The target is a PadR family transcriptional regulator from the Terrabacteria group: MAKLSPYETGELTDSIFFTLLVLIEPIHGYMIMQKVAEITNNSVIIGPATMYTTLGKMVGAGWIEEKEVDNSKKEYHITPKGEEILNRNLQQRQFLVDVAKRFLGGDLNG

The starting design is an 89-residue minibinder: HPELDALQAEFARIMARMNAVINGFLRRAARIKRFIRRNARDGRRSRRGRRALRALNERRMAVWDEFPEELDPVRIRIEAIEAELARLQ

A model of the two together, with the target as the first chain:
């Protein structure tokens, strides 16, 4: 039984979502882990090995690009394809919020 | 396939070492951050702490960049063997 990965479906895990989000600006791979933890108040923590494999898969999917700067330092940046995927997932998450608010706002009690 | 098994074990060992080394730096960084918070009213100590934290982070970034040099050749060889095995089916 094959399960489709986020890189096949475009349906992002939280880790991938926030990684794409922080890569709207180019940053070094180590800083991605720090920035994701910071903006999520530590609710999303990505370990070093996981960050390595995730970045490799995102580059392979064409969602981010890798650029070598300053003697082998590697920076990453979202691509137009990655922006499209990010925006699609943002809309999906906003839809969930909108639906949930209707239920929590009371109409199902009627 | 003994070669693939050996390569996967080597890859896992390098990944485990990367996690241990980088997480060790995170613990040191947390210690420096606590020092900065405890000395928030002492401008000299707070600045010294922030300089130490920046230096540690620069070292962490350099160490982080070195691990792909070890990991990539092993991963590439694993991928090549896996692709060859898939073609034989």
């Amino acid at each position: 039984m094959a399960k489709l990965s986020p890189y096949e479906t475009g349906e992002l895990t939280d880790s991938i979502f926030f990684t794409l989000l922080v890569l709207i600006e180019p940053i070094h791979g180590y800083m991605i882990m720090q920035k994701v933890a910071e903006i999520t108040n530590n609710s999303v923590i990505i370990g070093p090995a996981t960050m390595y494999t995730t970045l490799g898969k995102m580059v392979g999917a064409g969602w981010i690009e890798e650029k070598e700067v300053d003697n082998s330092k590697k920076e990453y940046h979202i691509t137009p394809k990655g922006e499209e995927i990010l925006n699609r997932n943002l809309q999906q998450r906003q839809f969930l919020v909108d639906v949930a608010k209707r239920f929590l706002g009371g109409d199902l009690n009627g | 396939h003994p070669e693939l098994d050996a390569l996967q074990a080597e890859f896992a060992r390098i990944m485990a070492r990367m996690n241990a080394v980088i997480n060790g730096f995170l613990r040191r960084a947390a210690r420096i951050k606590r020092f900065i918070r405890r000395n928030a009213r002492d401008g000299r100590r707070s600045r010294r702490g922030r300089r130490a934290l920046r230096a540690l982070n620069e070292r962490r970034m350099a160490v982080w960049d070195e691990f792909p040099e070890e990991l990539d050749p092993v991963r590439i060889r694993i991928e090549a063997i896996e692709a060859e095995l898939a073609r034989l089916q």

Two binder helices cover the site. The first lies against the target's Pro48, Ala49 and Tyr52. The second runs from the target's His28 and Tyr30 to Tyr52, setting its own Trp64 between them. All structures and binding outcomes here come from computation, and none has been measured. Each mutant is compared with the incumbent, the best design so far.

## Met15Gln

With Met15Gln, the modelled interface deteriorates. The binder's methionine rests against the target's Ala49, and a polar amide is probably a poorer partner for that methyl group. The mutant has no reliable pose to confirm this.

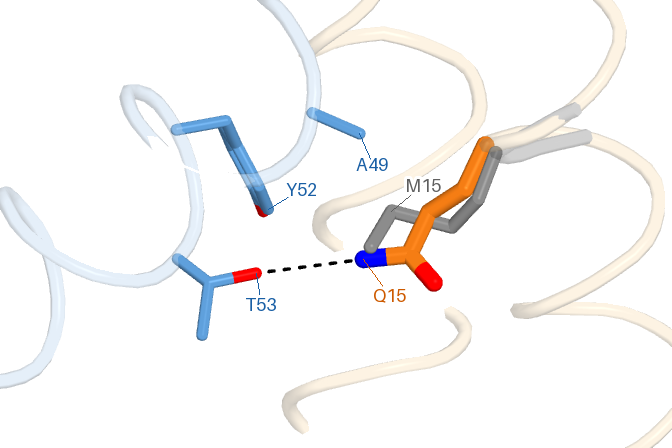
Met15Gln, with the old side chain gray, the new one orange and the target's Ala49, Tyr52 and Thr53 blue. These views use one predicted model apiece and draw its polar contacts as dashes; a bond that most other predictions lack is treated as absent in the text.

## Asp72Met

Asp72Met has a strongly negative predicted effect. On the binder's second helix, Asp72 hydrogen-bonds to the target's Tyr52. Methionine is a poor hydrogen-bond partner, which may be why the mutant cannot be placed with confidence.

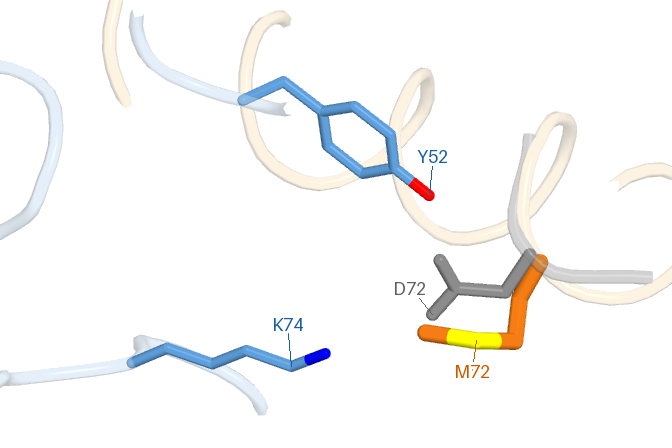
Asp72Met laid onto the incumbent's pose, near the target's Tyr52 and Lys74.

## Asp72Asn

Asp72Asn is expected to reduce affinity sharply, and its pose is also uncertain. Asparagine keeps aspartate's size and could still bond to the target's Tyr52, so both swaps suggest that the charged carboxylate itself matters.

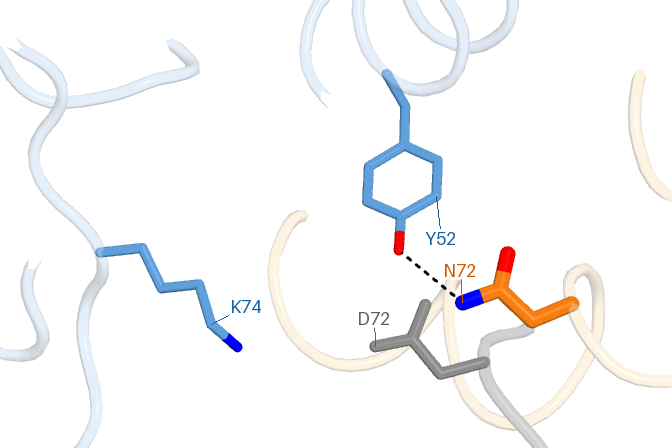
Asp72Asn beside the target's Tyr52 and Lys74.

## Arg75Asn

The modelled interface deteriorates greatly with Arg75Asn. One turn beyond Asp72, the binder's arginine also hydrogen-bonds to the target's Tyr52. No dependable pose emerges, perhaps because asparagine is too short to reach.

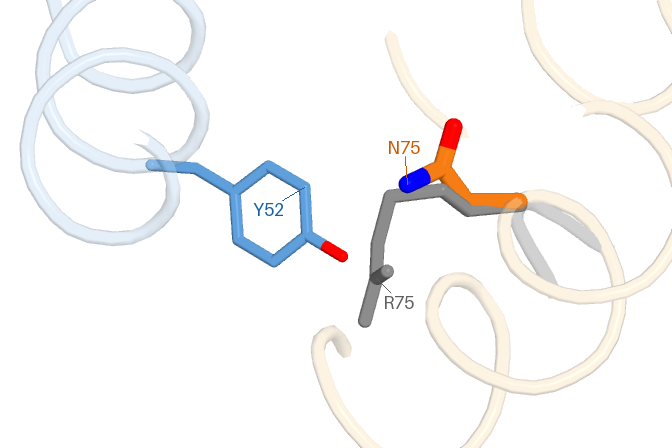
Arg75Asn laid onto the incumbent's pose, with the target's Tyr52.

## Pro68Gln

Pro68Gln has a strongly positive predicted effect and becomes the incumbent. Glutamine keeps proline's packing against the target's Tyr52 and adds a hydrogen bond to its Tyr76. The binder's Met15 and Trp64 now also reach Tyr52, and its Glu69 bonds to target Ser72, while its Asn19 and Asn23 lose some packing. Besides supplying an amide, the swap may relax the second helix, since proline interrupts backbone hydrogen bonding.

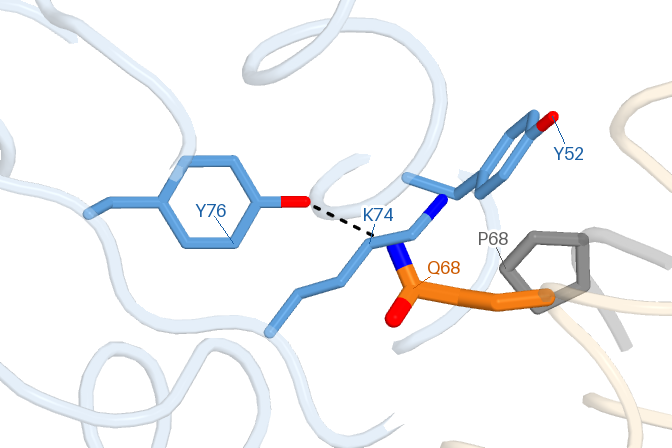
Pro68Gln among the target's Tyr52, Lys74 and Tyr76.

## Ile22Leu and Lys33Arg

With Ile22Leu and Lys33Arg on the first helix, the modelled interface improves, and both are carried forward. Isoleucine touches only the target's Pro48, whereas leucine, branching farther from the backbone, also reaches Tyr30. The new arginine just grazes target Gln34, and binder Trp64 gains contact with target Leu55. Broader nonpolar packing is a plausible cause, but neither swap is tested alone.

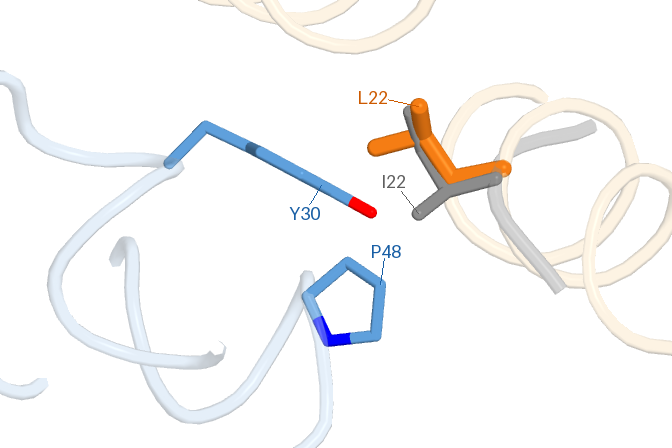
Ile22Leu beside the target's Tyr30 and Pro48.

## Phe11Met

Phe11Met is predicted to be neutral, so the incumbent stays. The binder's phenylalanine lies against the target's Tyr52, which methionine only brushes. This aromatic contact appears to contribute little.

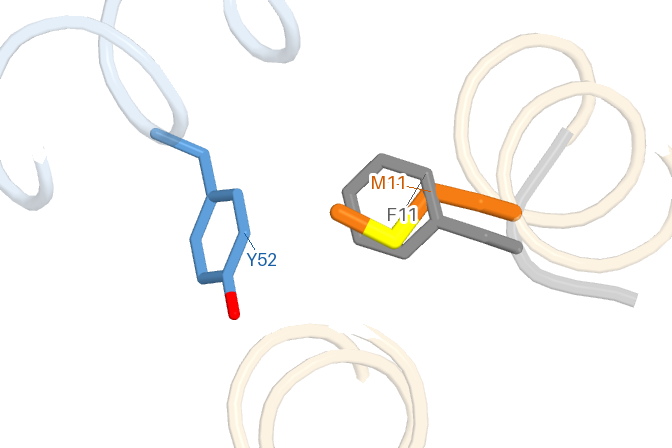
Phe11Met next to the target's Tyr52.

## Trp64Phe

Trp64Phe is expected to reduce affinity greatly. The binder's indole fills a pocket formed by the target's His28, Gly29, Tyr30, Met33, Pro48, Met51, Tyr52 and Leu55. The mutant finds no reliable pose, suggesting that this incumbent depends on the larger ring's coverage.

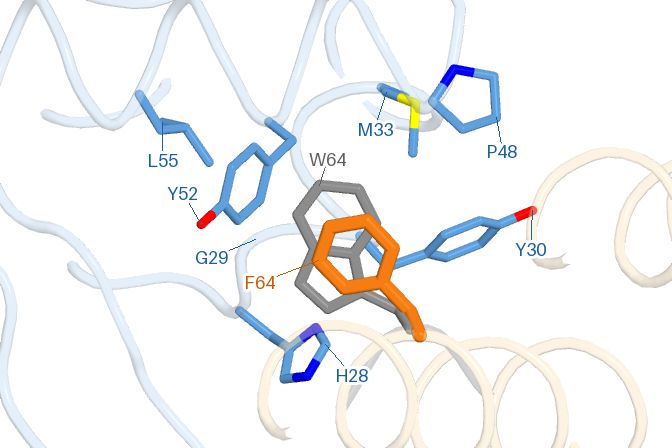
Trp64Phe laid onto the incumbent's pose, among target residues including His28, Tyr30, Pro48 and Tyr52.

## Leu22Val and Asp65Ala

Together, Leu22Val and Asp65Ala have a large negative predicted effect and leave the pose uncertain. Valine may be too short to span the target's Tyr30 and Pro48. Alanine cannot reproduce aspartate's hydrogen bond to target His28, and offers less surface to target Lys73. Either loss could be responsible.

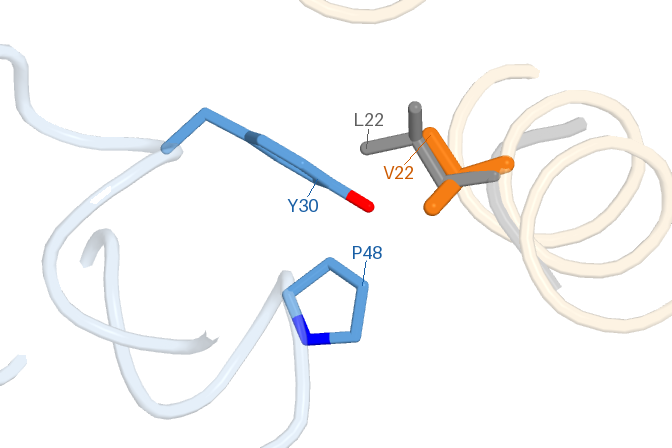
Leu22Val laid onto the incumbent's pose, near the target's Tyr30 and Pro48.

## Leu71Phe

Leu71Phe makes the modelled interface deteriorate severely. The binder's leucine sits against the target's Tyr52, which several other side chains already surround. A rigid ring may crowd them, although there is no trustworthy pose to show it.

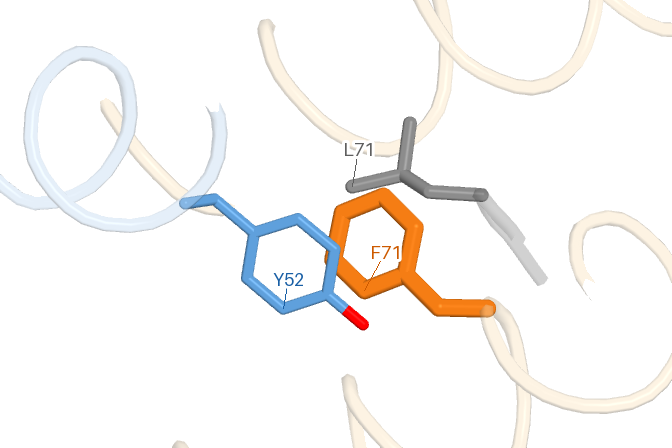
Leu71Phe beside the target's Tyr52.

## Asp65Glu

The predicted effect of Asp65Glu is strongly negative, with no settled pose. Glutamate keeps the charge but adds a methylene. Charge alone therefore seems insufficient, and the hydrogen bond to the target's His28 may depend on aspartate's shorter reach.

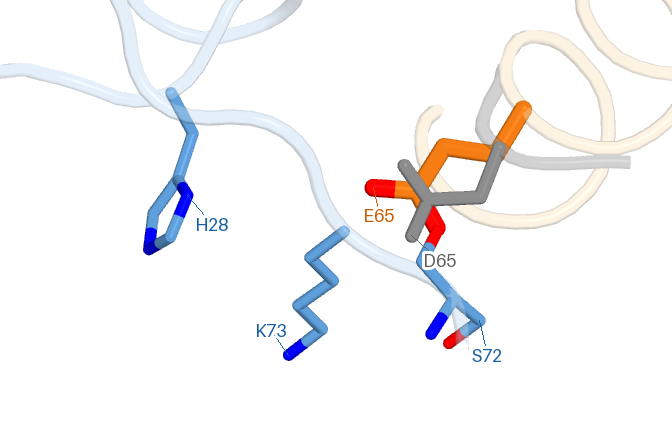
Asp65Glu near the target's His28, Ser72 and Lys73.

## Gln68Lys

Gln68Lys leaves expected affinity about the same, and glutamine is retained. Lysine gives up the hydrogen bond to the target's Tyr76, but lies along its Tyr52 and Lys74 and forms a salt bridge with its Glu66. Elsewhere, binder Glu58 gains a salt bridge to target Lys73, while binder Asp72 loses one to Lys74. These exchanges appear to cancel.

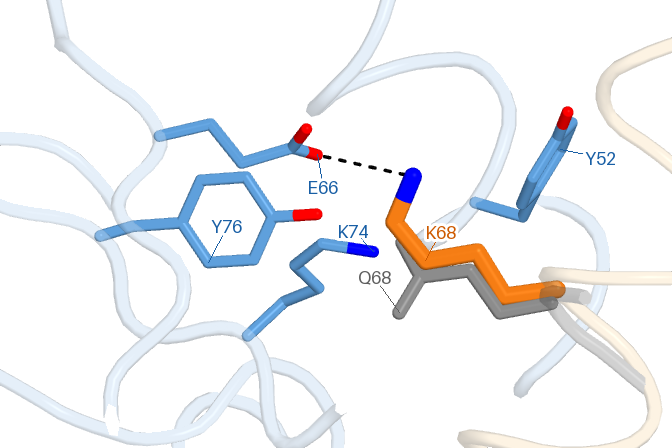
Gln68Lys among the target's Tyr52, Glu66, Lys74 and Tyr76.

## Met61Ser and Trp64Val

With Met61Ser and Trp64Val, the modelled interface deteriorates greatly and the binder cannot be placed reliably. Its Met61 covers the target's His28, Tyr30 and Met31, next to the tryptophan's pocket. Shrinking both side chains probably removes too much nonpolar surface, though their shares cannot be separated.

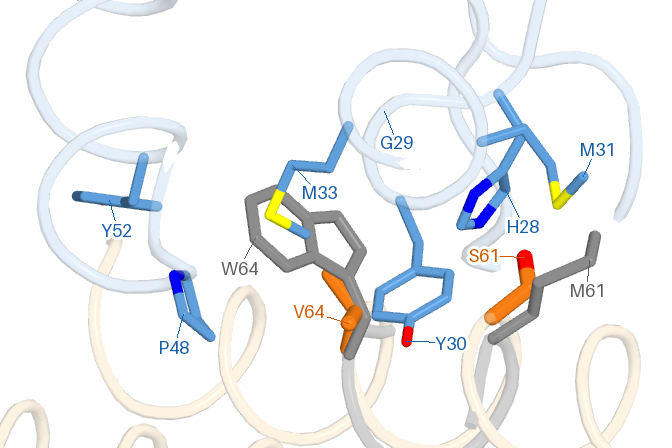
Met61Ser and Trp64Val laid onto the incumbent's pose, with target residues including His28, Tyr30 and Met31.

## Arg60Tyr and Met61Leu

Arg60Tyr with Met61Leu is expected to reduce affinity. The new tyrosine still touches the target's Tyr30 but lacks arginine's hydrogen bond to it. Leucine keeps methionine's contacts with target His28 and Tyr30 but misses Met31. The binder's Leu22, Trp64 and Asp65 also lose packing, so the pair seems to loosen the surrounding fit.

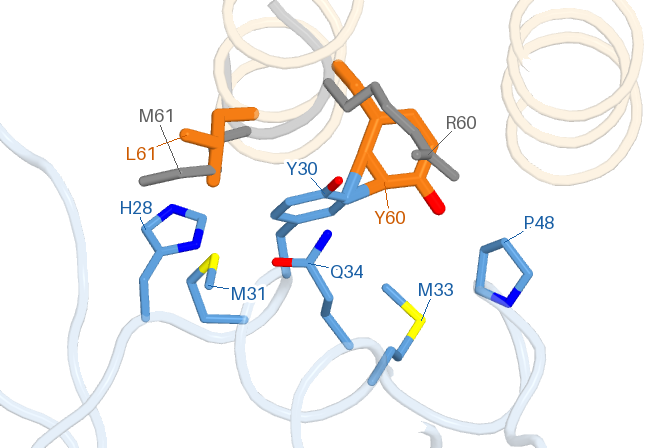
Arg60Tyr and Met61Leu near target residues including His28, Tyr30 and Met31.

## Arg60Gly

Arg60Gly is expected to enhance affinity and becomes the incumbent. Arginine's hydrogen bond to the target's Tyr30 disappears, and glycine hardly meets the ring. However, Phe25 and Leu26 of the binder's first helix now close against Tyr30, and its Asn23 regains target Pro48. Removing the side chain may make room for packing worth more than the lost bond.

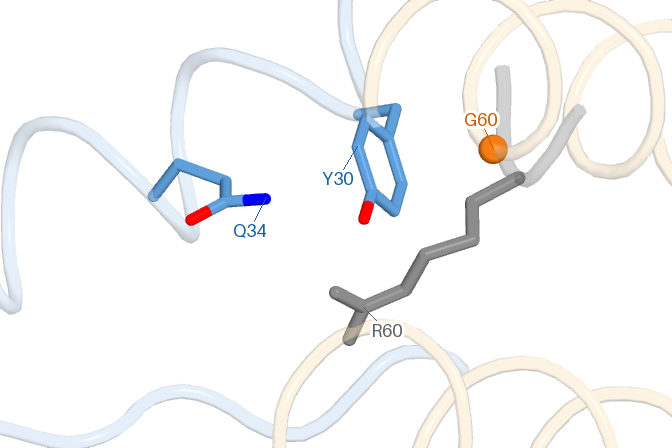
Arg60Gly beside the target's Tyr30 and Gln34.

## Phe25Tyr

Phe25Tyr has no appreciable predicted effect and is not kept. Either ring rests against the target's Tyr30, and the added hydroxyl finds no hydrogen-bond partner on the target.

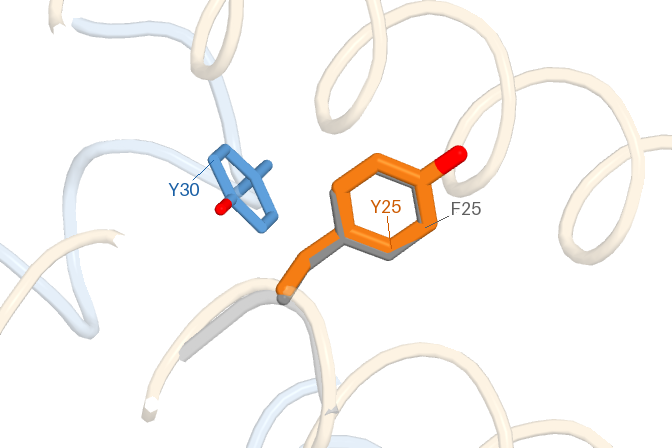
Phe25Tyr next to the target's Tyr30.

## Asn57Phe and Asp65Trp

The predicted effect of Asn57Phe with Asp65Trp is strongly negative. Phenylalanine touches the target's Gln34 but loses asparagine's hydrogen bond to it, along with contacts to target Tyr30 and Met31. Tryptophan lies against target His28 and Lys73 without aspartate's bond to the histidine. Binder Arg33 also loses its bond to Gln34. Added bulk seems a poor substitute for these polar contacts, though neither swap is isolated.

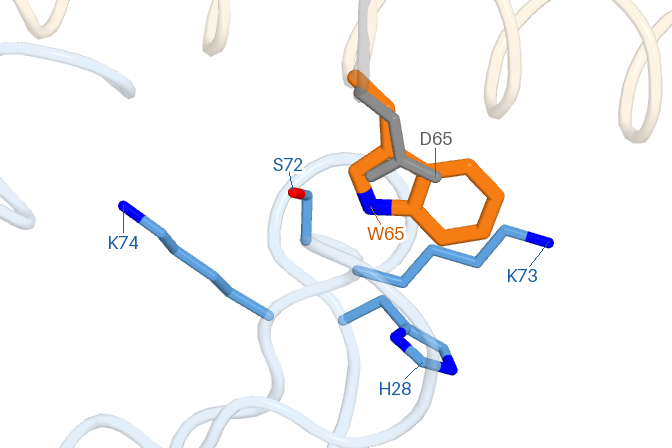
Asp65Trp among the target's His28, Ser72, Lys73 and Lys74.

## Trp64Phe in the Gly60 background

Repeated on the present incumbent, Trp64Phe leaves expected affinity essentially unchanged, and tryptophan stays. Phenylalanine loses the target's Pro48 and Tyr52 but holds the rest of the pocket. Only Arg60Gly separates this mutant from the earlier Trp64Phe, so the added packing around target Tyr30 may make the binder less dependent on the indole.

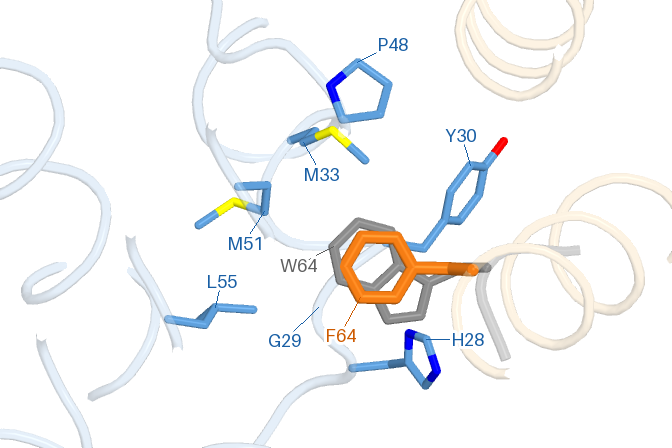
Trp64Phe among target residues including His28, Tyr30, Met33, Met51 and Leu55.

## The resulting design

The best design carries Ile22Leu, Lys33Arg, Arg60Gly and Pro68Gln. Its interface is modelled with confidence and is greatly improved over the start.

Its sequence is: HPELDALQAEFARIMARMNAVLNGFLRRAARIRRFIRRNARDGRRSRRGRRALRALNERGMAVWDEFQEELDPVRIRIEAIEAELARLQ

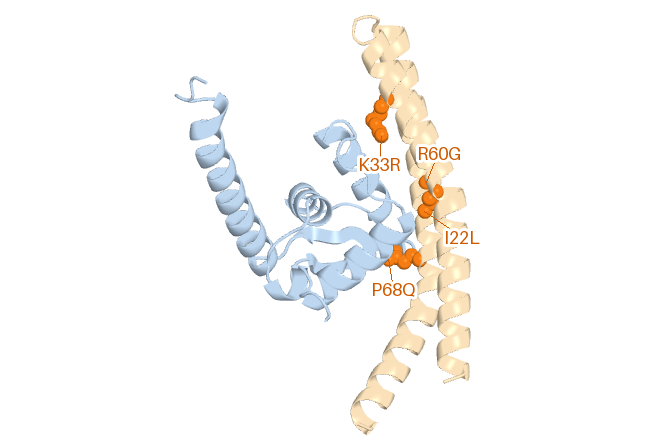
The final complex, with the target pale blue, the binder pale orange and side chains that differ from the start as orange spheres.

## What the target asks of a binder

The predictions favor a nonpolar core bordered by precisely placed polar groups. At its center is an aromatic residue at binder position 64, with tryptophan the safer choice and phenylalanine tolerated only alongside Gly60. The binder's Met15, Leu22, Phe25, Leu26 and Met61 extend the packing over the target's Tyr30, Pro48 and Ala49, apparently helped by the absence of a side chain at 60.

Around that core, the predictions favor binder Asp65 facing target His28, and binder Leu71, Asp72 and Arg75 around target Tyr52. Position 68 does best with a long polar side chain, glutamine or lysine, that reaches the target's strands. Methionine at 11 and tyrosine at 25 are tolerated.

The models argue against proline at 68, glutamine at 15, phenylalanine at 71, shrinking 61 and 64 together, and placing large aromatics at both 57 and 65. The polar contacts leave little latitude: shortening Arg75, lengthening Asp65 or neutralizing Asp72 each carries a large predicted cost.